User: An exposed β-strand offers backbone groups that can hydrogen bond to water as readily as to a partner. How does a minibinder compete for such a site on the Asgard group transcription factor Pcc1?

Target sequence: MPIHKKQSGPIISCQANLELDFENSTTAQLVLEALLPESDSIPSDRAIATLSAKGSILSIDITASDLTALRASMNSYLAWASSCQRALELLDASP

Starting binder: NMNIPINIILIQLLPDGKTLTYRLSLDIRYFKDKGVSILTIPGTLEILDDNGKIIESIPIYIKEVRQ

Predicted structure:
């Protein structure tokens, strides 16, 4: 079958959308502000990210020229956002 | 306890000049309680032809448990 055995060609467009739902809008806004310097101050020739927050949801839209760049950008934003939320959770749990 | 919907769109250029679109929809579910971590990632990979018609749909499920 041509589709199942077709020689693969190059990937020419890579996009990802990540939606992170925090407890409340204050937390979502804090994480947005922590991540904005990464998105604004690191213009990549291979990946561009747009961040926004609406209510308790932080949306990260990434466009990359190749899969390696998309993976790296996704991993960076997921790791950074997870660290911010983890730190906030530790502060809330402290007596 | 975290749910992260992830949507990935990849466009592949074929030798005949047409494209395939891979639409990957994942929902990362992370649960951590008292040293036990459970990660599950249900999802779907759809392959679309140049007209936007789904020609293949593949279910995805990944689970990892750590202590």
């Amino acid at each position: 079958m041509p589709i199942h055995k077709k020689q693969s060609g190059p990937i020419i467009s890579c996009q990802a959308n990540l939606e992170l739902d925090f407890e409340n809008s204050t937390t979502a806004q804090l994480v947005l502000e922590a991540l904005l310097p990464e998105s604004d101050s690191i213009p990549s020739d291979r990946a561009i990210a747009t961040l926004s927050a609406k209510g308790s949801i932080l949306s990260i839209d990434i466009t990359a020229s190749d899969l390696t760049a998309l993976r790296a950008s996704m991993n960076s934003y997921l790791a950074w956002a997870s660290s911010c939320q983890r730190a906030l959770e530790l502060l809330d749990a402290s007596p | 306890n975290m749910n992260i919907p992830i949507n990935i769109i990849l466009i592949q250029l074929l030798p005949d000049g047409k494209t395939l679109t891979y639409r990957l929809s994942l929902d990362i579910r992370y649960f951590k309680d008292k040293g036990v971590s459970i990660l599950t990632i249900p999802g779907t990979l759809e392959i679309l032809d140049d007209n936007g018609k789904i020609i293949e749909s593949i279910p995805i499920y990944i689970k990892e448990v750590r202590q």

Reply: Every structure and change in binding here is a prediction, with no measurement behind it. The binder's first strand pairs with the target backbone between target P10 and E19. Binder I4, I6, I8 and L10 lie along one face of that strand, meeting target strand residues and the helix residues L78, M74 and L67. Each variant is compared with the parent sequence, the best design so far.

User: What happens with binder substitutions I6G, I8L and L14P?

Reply: They give a large predicted loss. In the parent sequence, I6 contacts target L18 and M74, I8 contacts target A16 and M74, and L14 has no lasting partner. The variant cannot be placed reliably. Glycine removes a side chain and proline a backbone NH, so both packing and strand structure may suffer.

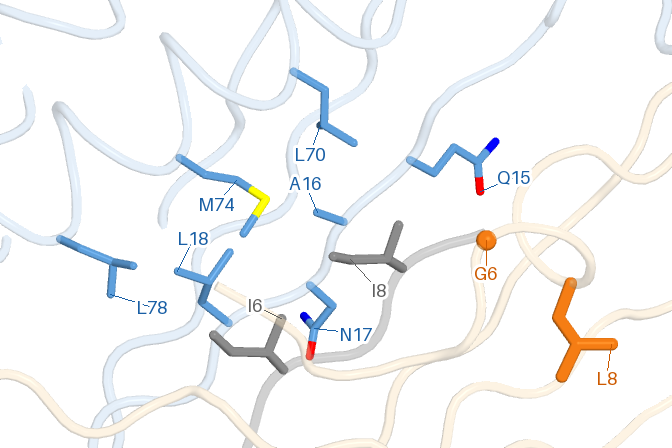
Binder I6G and I8L are overlaid on the parent pose near target A16, L18 and M74, with old side chains gray, new ones orange and target residues blue. Only one of the repeated predictions is pictured each time, with dashes for its possible hydrogen bonds; the text counts only contacts that most of the models share.

User: What about I8V with P15A?

Reply: This variant is predicted to bind worse, and its placement is uncertain. Valine has less reach than I8 toward target A16 and M74. Binder P15 only grazes target Q7, but replacing it could loosen its loop.

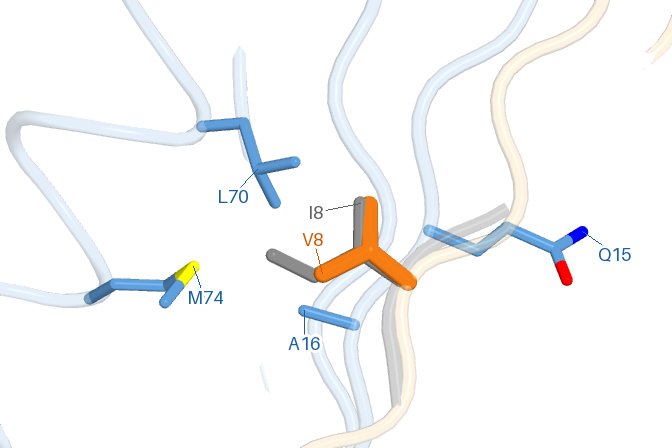
Binder I8V is overlaid on the parent pose near target A16 and M74.

User: And I9M with Q12H?

Reply: The pair is predicted to impair binding, leaving no dependable arrangement. Binder I9 pairs with target Q15 through backbone atoms, which methionine retains. Binder Q12 hydrogen bonds to the backbone of target G9 and rests against target I11, a fit that histidine's ring may not reproduce.

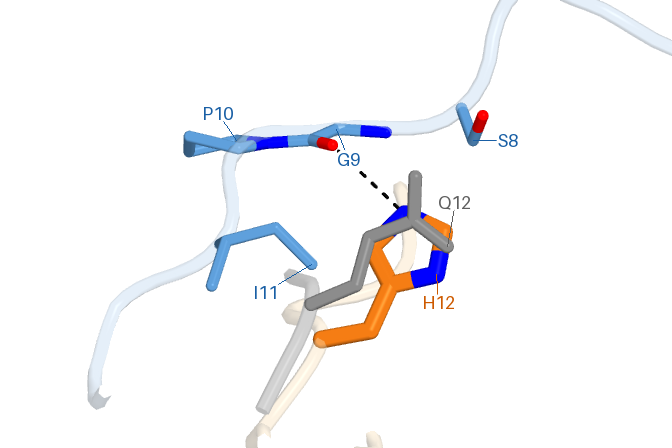
Binder Q12H appears beside target S8 through I11.

User: How do I6S and I11Q fare?

Reply: The result is a predicted loss, with the new contacts unresolved. Binder I6 originally covers target L18 and M74, while binder I11 pairs with and leans on target I12 and S13. Polar replacements plausibly cover these surfaces less well.

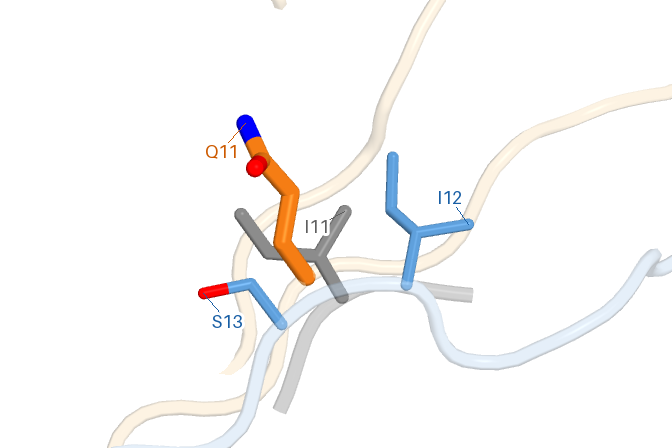
Binder I11Q is shown with target I12 and S13.

User: What do M2E, Q12H and E56T do?

Reply: They are predicted to impair binding greatly, and no clear pose emerges. In the parent sequence, M2 just brushes target L20 and Q85, and E56 has no regular contact. Q12H may again disturb the bond to target G9, though its share cannot be separated.

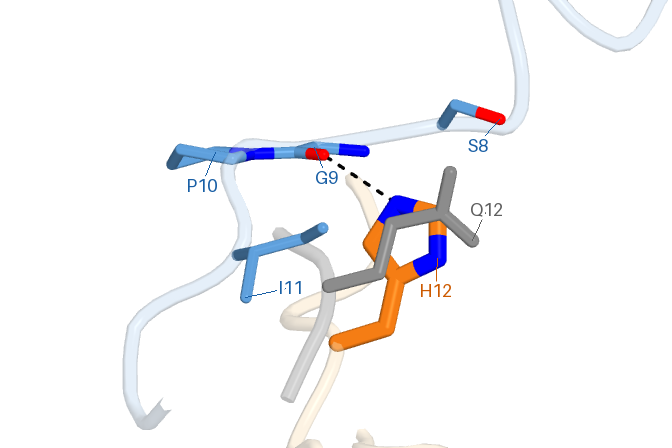
Binder Q12H is drawn against target S8, G9, P10 and I11.

User: Suppose the substitutions are I9R and P15V.

Reply: That variant is predicted to bind far worse and has no trustworthy placement. The old contacts, I9's backbone pairing with target Q15 and P15's faint touch on target Q7, do not explain so large an effect.

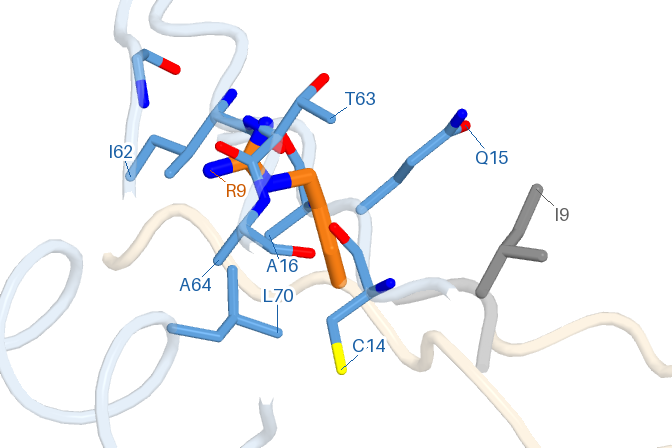
Binder I9R is overlaid on the parent pose near target Q15, I48 and I62.

User: What about I4V, I6R and I8E?

Reply: A large predicted loss follows, without a settled pose. These binder isoleucines cover target L20, L78, L18, M74 and A16. Burying charges on that nonpolar surface would mean stripping away their water, a likely cost here.

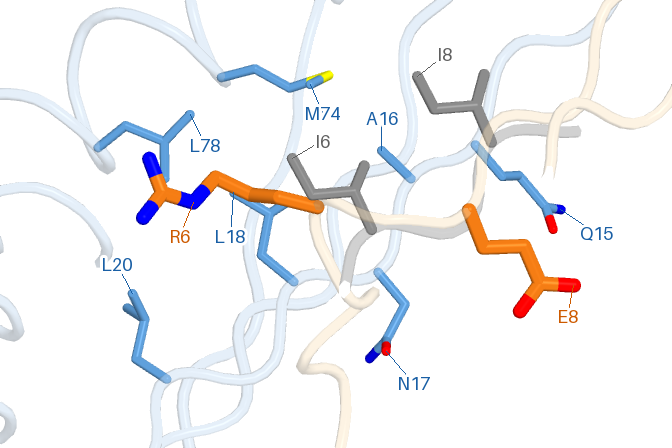
Binder I6R and I8E are overlaid on the parent pose near target A16, L18 and M74.

User: And P5K with T44V?

Reply: This is a large predicted gain, and the variant becomes the parent sequence. Binder K5 keeps the backbone pairing with target E19, though proline's packing there goes. Binder N3 now pairs with target D21, binder M2 meets target F22, and the binder N1 backbone bonds to target Q85. Meanwhile I4 loses target L20, and I8 loses target A16.

Lysine supplies the backbone NH that proline lacks, which may let the pairing extend. Binder position 44, on the third strand, has no lasting contact before or after, but valine could help the fold, so the credit remains joint.

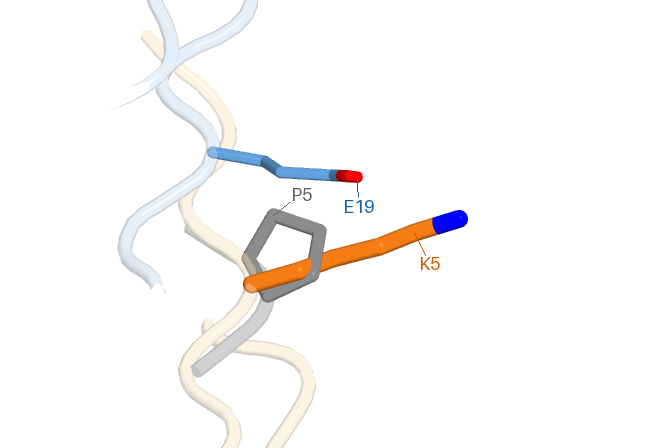
Binder P5K is shown beside target E19.

User: From there, what do I6F and E56D do?

Reply: They are predicted to impair binding. Binder I6 contacts target L18, and phenylalanine adds target M74 and L78, but the bond from binder N1 to target Q85 disappears. Binder position 56 stays uninvolved. The ring may reach more surface while fitting less comfortably.

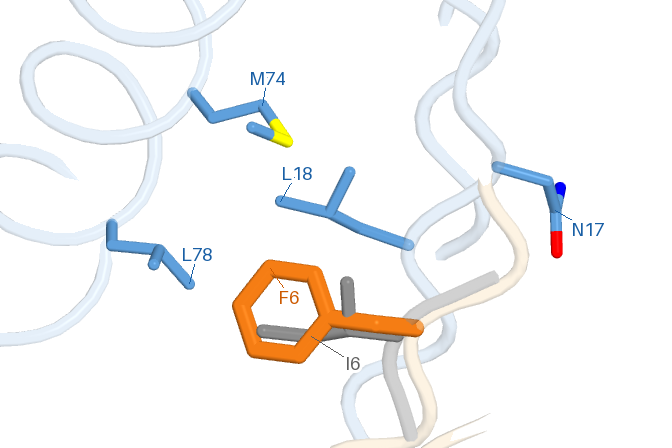
Binder I6F appears among target L18, M74 and L78.

User: How about I8F with L10I?

Reply: The variant is predicted to bind worse. Binder F8 adds target A16 and L70 to the existing M74 contact, and binder I10 adds target I11 to C14 and L67. These extra contacts do not explain the loss, though side chain shape might.

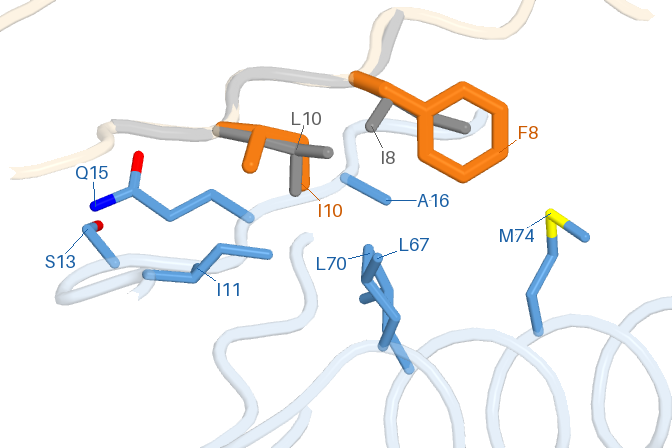
Binder I8F and L10I are shown with target I11, A16, L67, L70 and M74.

User: What comes of L10R, I11V and L13A?

Reply: Predicted binding is far worse, and the binder's position becomes uncertain. Binder L10 normally nestles against target C14 and L67, binder I11 against target I12 and S13, and binder L13 against target P10 and I12. Charging the first site while trimming the others probably undermines this end of the interface.

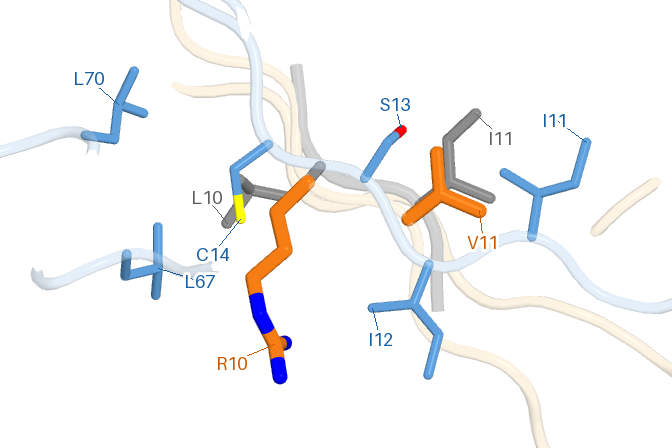
Binder L10R and I11V appear near target I12, S13, C14 and L67.

User: And L10E with I47V?

Reply: The outcome is a large predicted loss. Binder E10 forms a salt bridge with target K5 and touches target I11, but gives up leucine's contacts with target C14 and L67. Binder I4 also loses target L78, and binder N1 loses target Q85. Binder position 47, previously without a partner, skims target I3. The salt bridge seemingly cannot repay the lost packing.

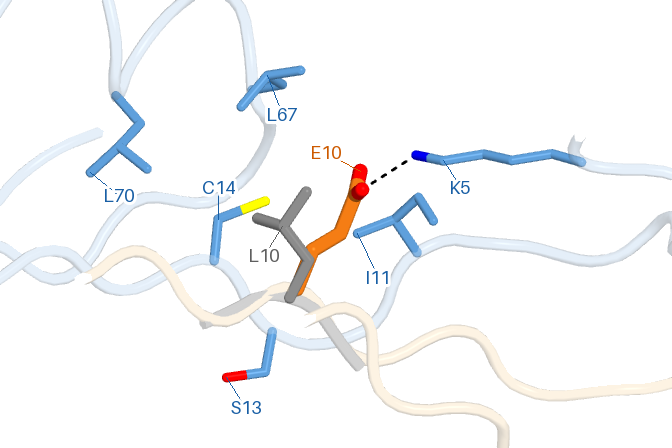
Binder L10E is drawn with target K5, I11, C14 and L67.

User: What about N7A, I9A and P15F?

Reply: Together they are predicted to impair binding severely, with no reliable pose. Binder N7 and I9 pair with target N17 and Q15, while P15 lightly touches target S8. Alanine retains those backbone groups but favors strands less than isoleucine, so I9A may weaken the strand itself. The contacts alone do not settle it.

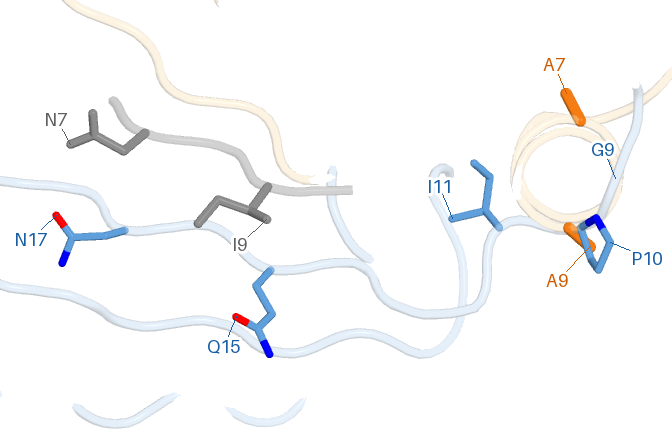
Binder N7A and I9A are overlaid on the parent pose near target Q15 and N17.

User: How do L13M, L14P and E56M compare?

Reply: Predicted binding is essentially unchanged, so the parent sequence stays. Binder M13 keeps the backbone bond to target P10 and the contact with target I12, but no longer rests on P10. Binder L14 had only brushed target Q7, whereas P14 lies against target S8, as binder Q12 now does. Binder position 56 still lacks a partner. This end of the strand seems to accept some variation.

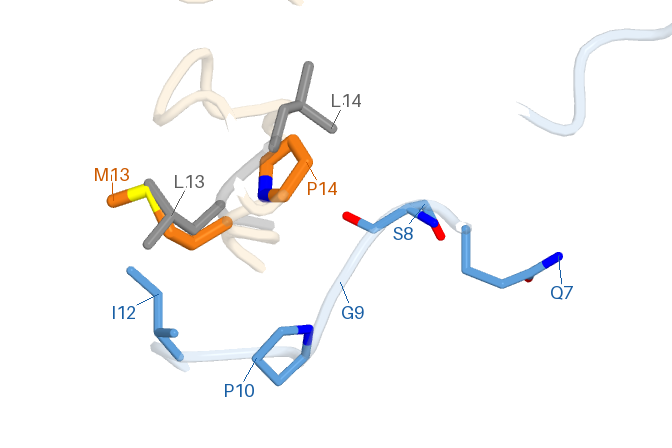
Binder L13M and L14P are shown with target Q7, S8, P10 and I12.

User: What happens with N3H, I11V and V36I?

Reply: They are predicted to improve binding, and all three enter the parent sequence. Binder H3 keeps the pairing with target D21 but drops asparagine's bond to target E23. Binder V11 preserves both pairing and packing with target I12 and S13, and binder position 36 has no persistent contact either way. Binder I4 regains target L20, while M2 loses target L20 and F22, and N1 loses target Q85. Better seating of I4 may help, but no single substitution can be credited.

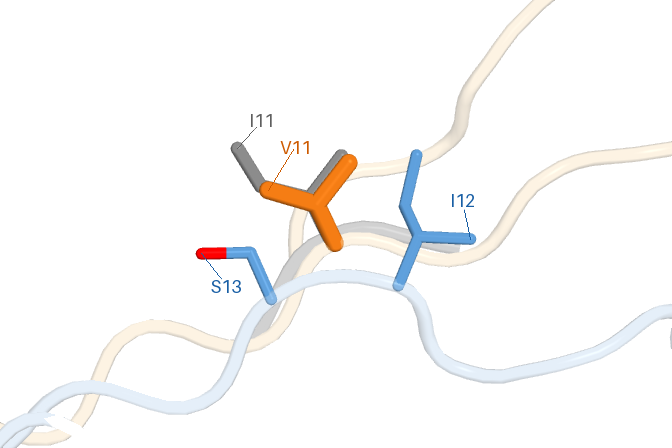
Binder I11V appears beside target I12 and S13.

User: On that background, what about I6S and I9L?

Reply: The variant is predicted to bind much worse. Where binder I6 sits snugly against target L18 and M74, serine makes only glancing contact with them and target N17. Binder L9 keeps the pairing with target Q15. Lost nonpolar packing is the likelier cause, consistent with the earlier I6S variant.

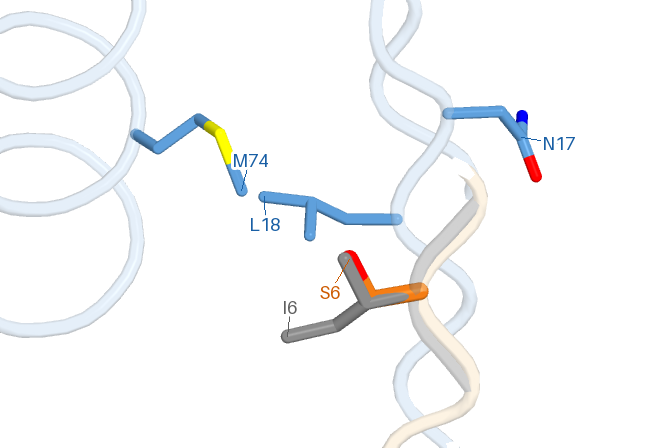
Binder I6S is shown with target N17, L18 and M74.

User: And I4Q, I8N and Q12E?

Reply: They bring a large predicted loss and leave the pose undetermined. Polar amides replace the isoleucines covering target L20, L78 and M74, probably a poor match. Binder Q12 bonds to target S8 and the G9 backbone, and charged glutamate cannot donate a side chain hydrogen bond as glutamine can.

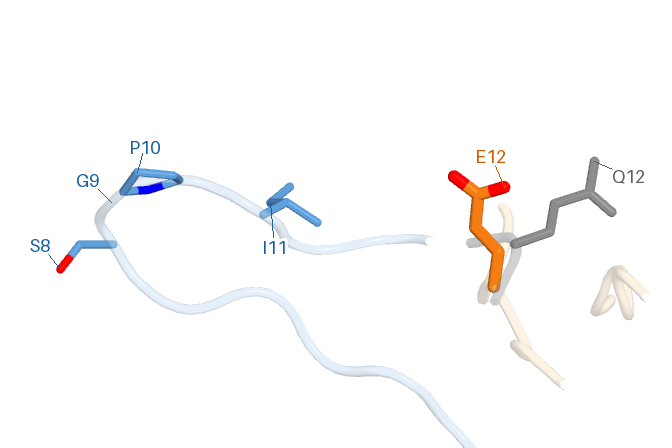
Binder Q12E is drawn near target S8, G9 and I11.

User: What do H3F, I4T and I8L give?

Reply: A predicted loss. Binder F3 keeps its pairing with target D21 and adds contact with target E23, while L8 reaches target A16 as well as M74. Binder T4 retains target L20 but loses L78, and giving up that helix contact may outweigh the additions.

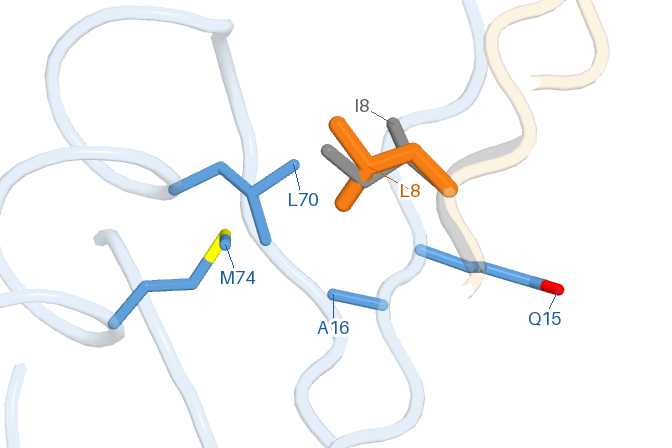
Binder I8L appears with target A16, L70 and M74.

User: How about K5A, I8L and Q12R?

Reply: This variant is predicted to bind far worse. Binder A5 still pairs with target E19, and L8 again adds target A16. Binder R12 keeps the bond to the target G9 backbone and lies against target S8, G9 and I11, but loses glutamine's bond to S8. That bond, or lysine's charge near target E19, may matter, though such modest contact changes hardly explain the size of the loss.

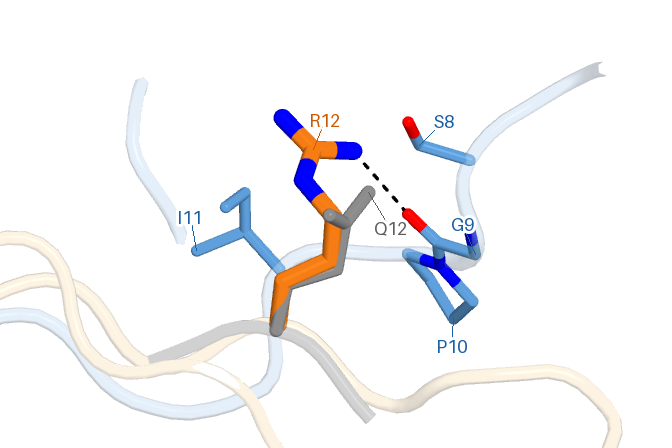
Binder Q12R is shown beside target S8, G9 and I11.

User: Which design is best overall?

Reply: The one carrying N3H, P5K, I11V, V36I and T44V. It is predicted to bind far better than the start, with a confidently modelled interface.

Its sequence is: NMHIKINIILVQLLPDGKTLTYRLSLDIRYFKDKGISILTIPGVLEILDDNGKIIESIPIYIKEVRQ

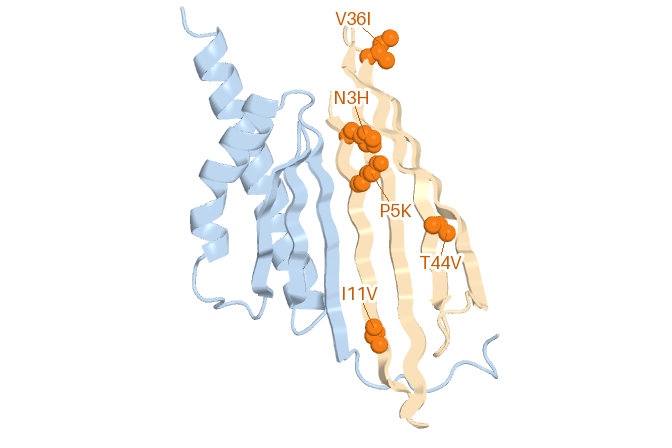
The whole final complex shows the target in pale blue and the binder in pale orange, with side chains that differ from the start as orange spheres.

User: What does this target want from a binder?

Reply: The predictions favor a long paired strand, with binder positions 3, 5, 7, 9, 11 and 13 bonding to the target backbone from D21 back to P10. Since every variant combines substitutions, individual preferences are inferences. Histidine fits at binder position 3, lysine is favored over proline at 5, and asparagine and isoleucine are worth keeping at 7 and 9. Valine suffices at 11, and leucine or methionine serves at 13.

They also favor aliphatic side chains along one face: binder I4 against target L20 and L78, I6 against target L18 and M74, I8 against target M74, and L10 against target C14 and L67. Glutamine at binder position 12 suits the target loop at S8 and G9. What they disfavor is charged, polar or undersized residues on the nonpolar face, and aromatic rings at binder positions 6 and 8, even when those rings touch more of the target.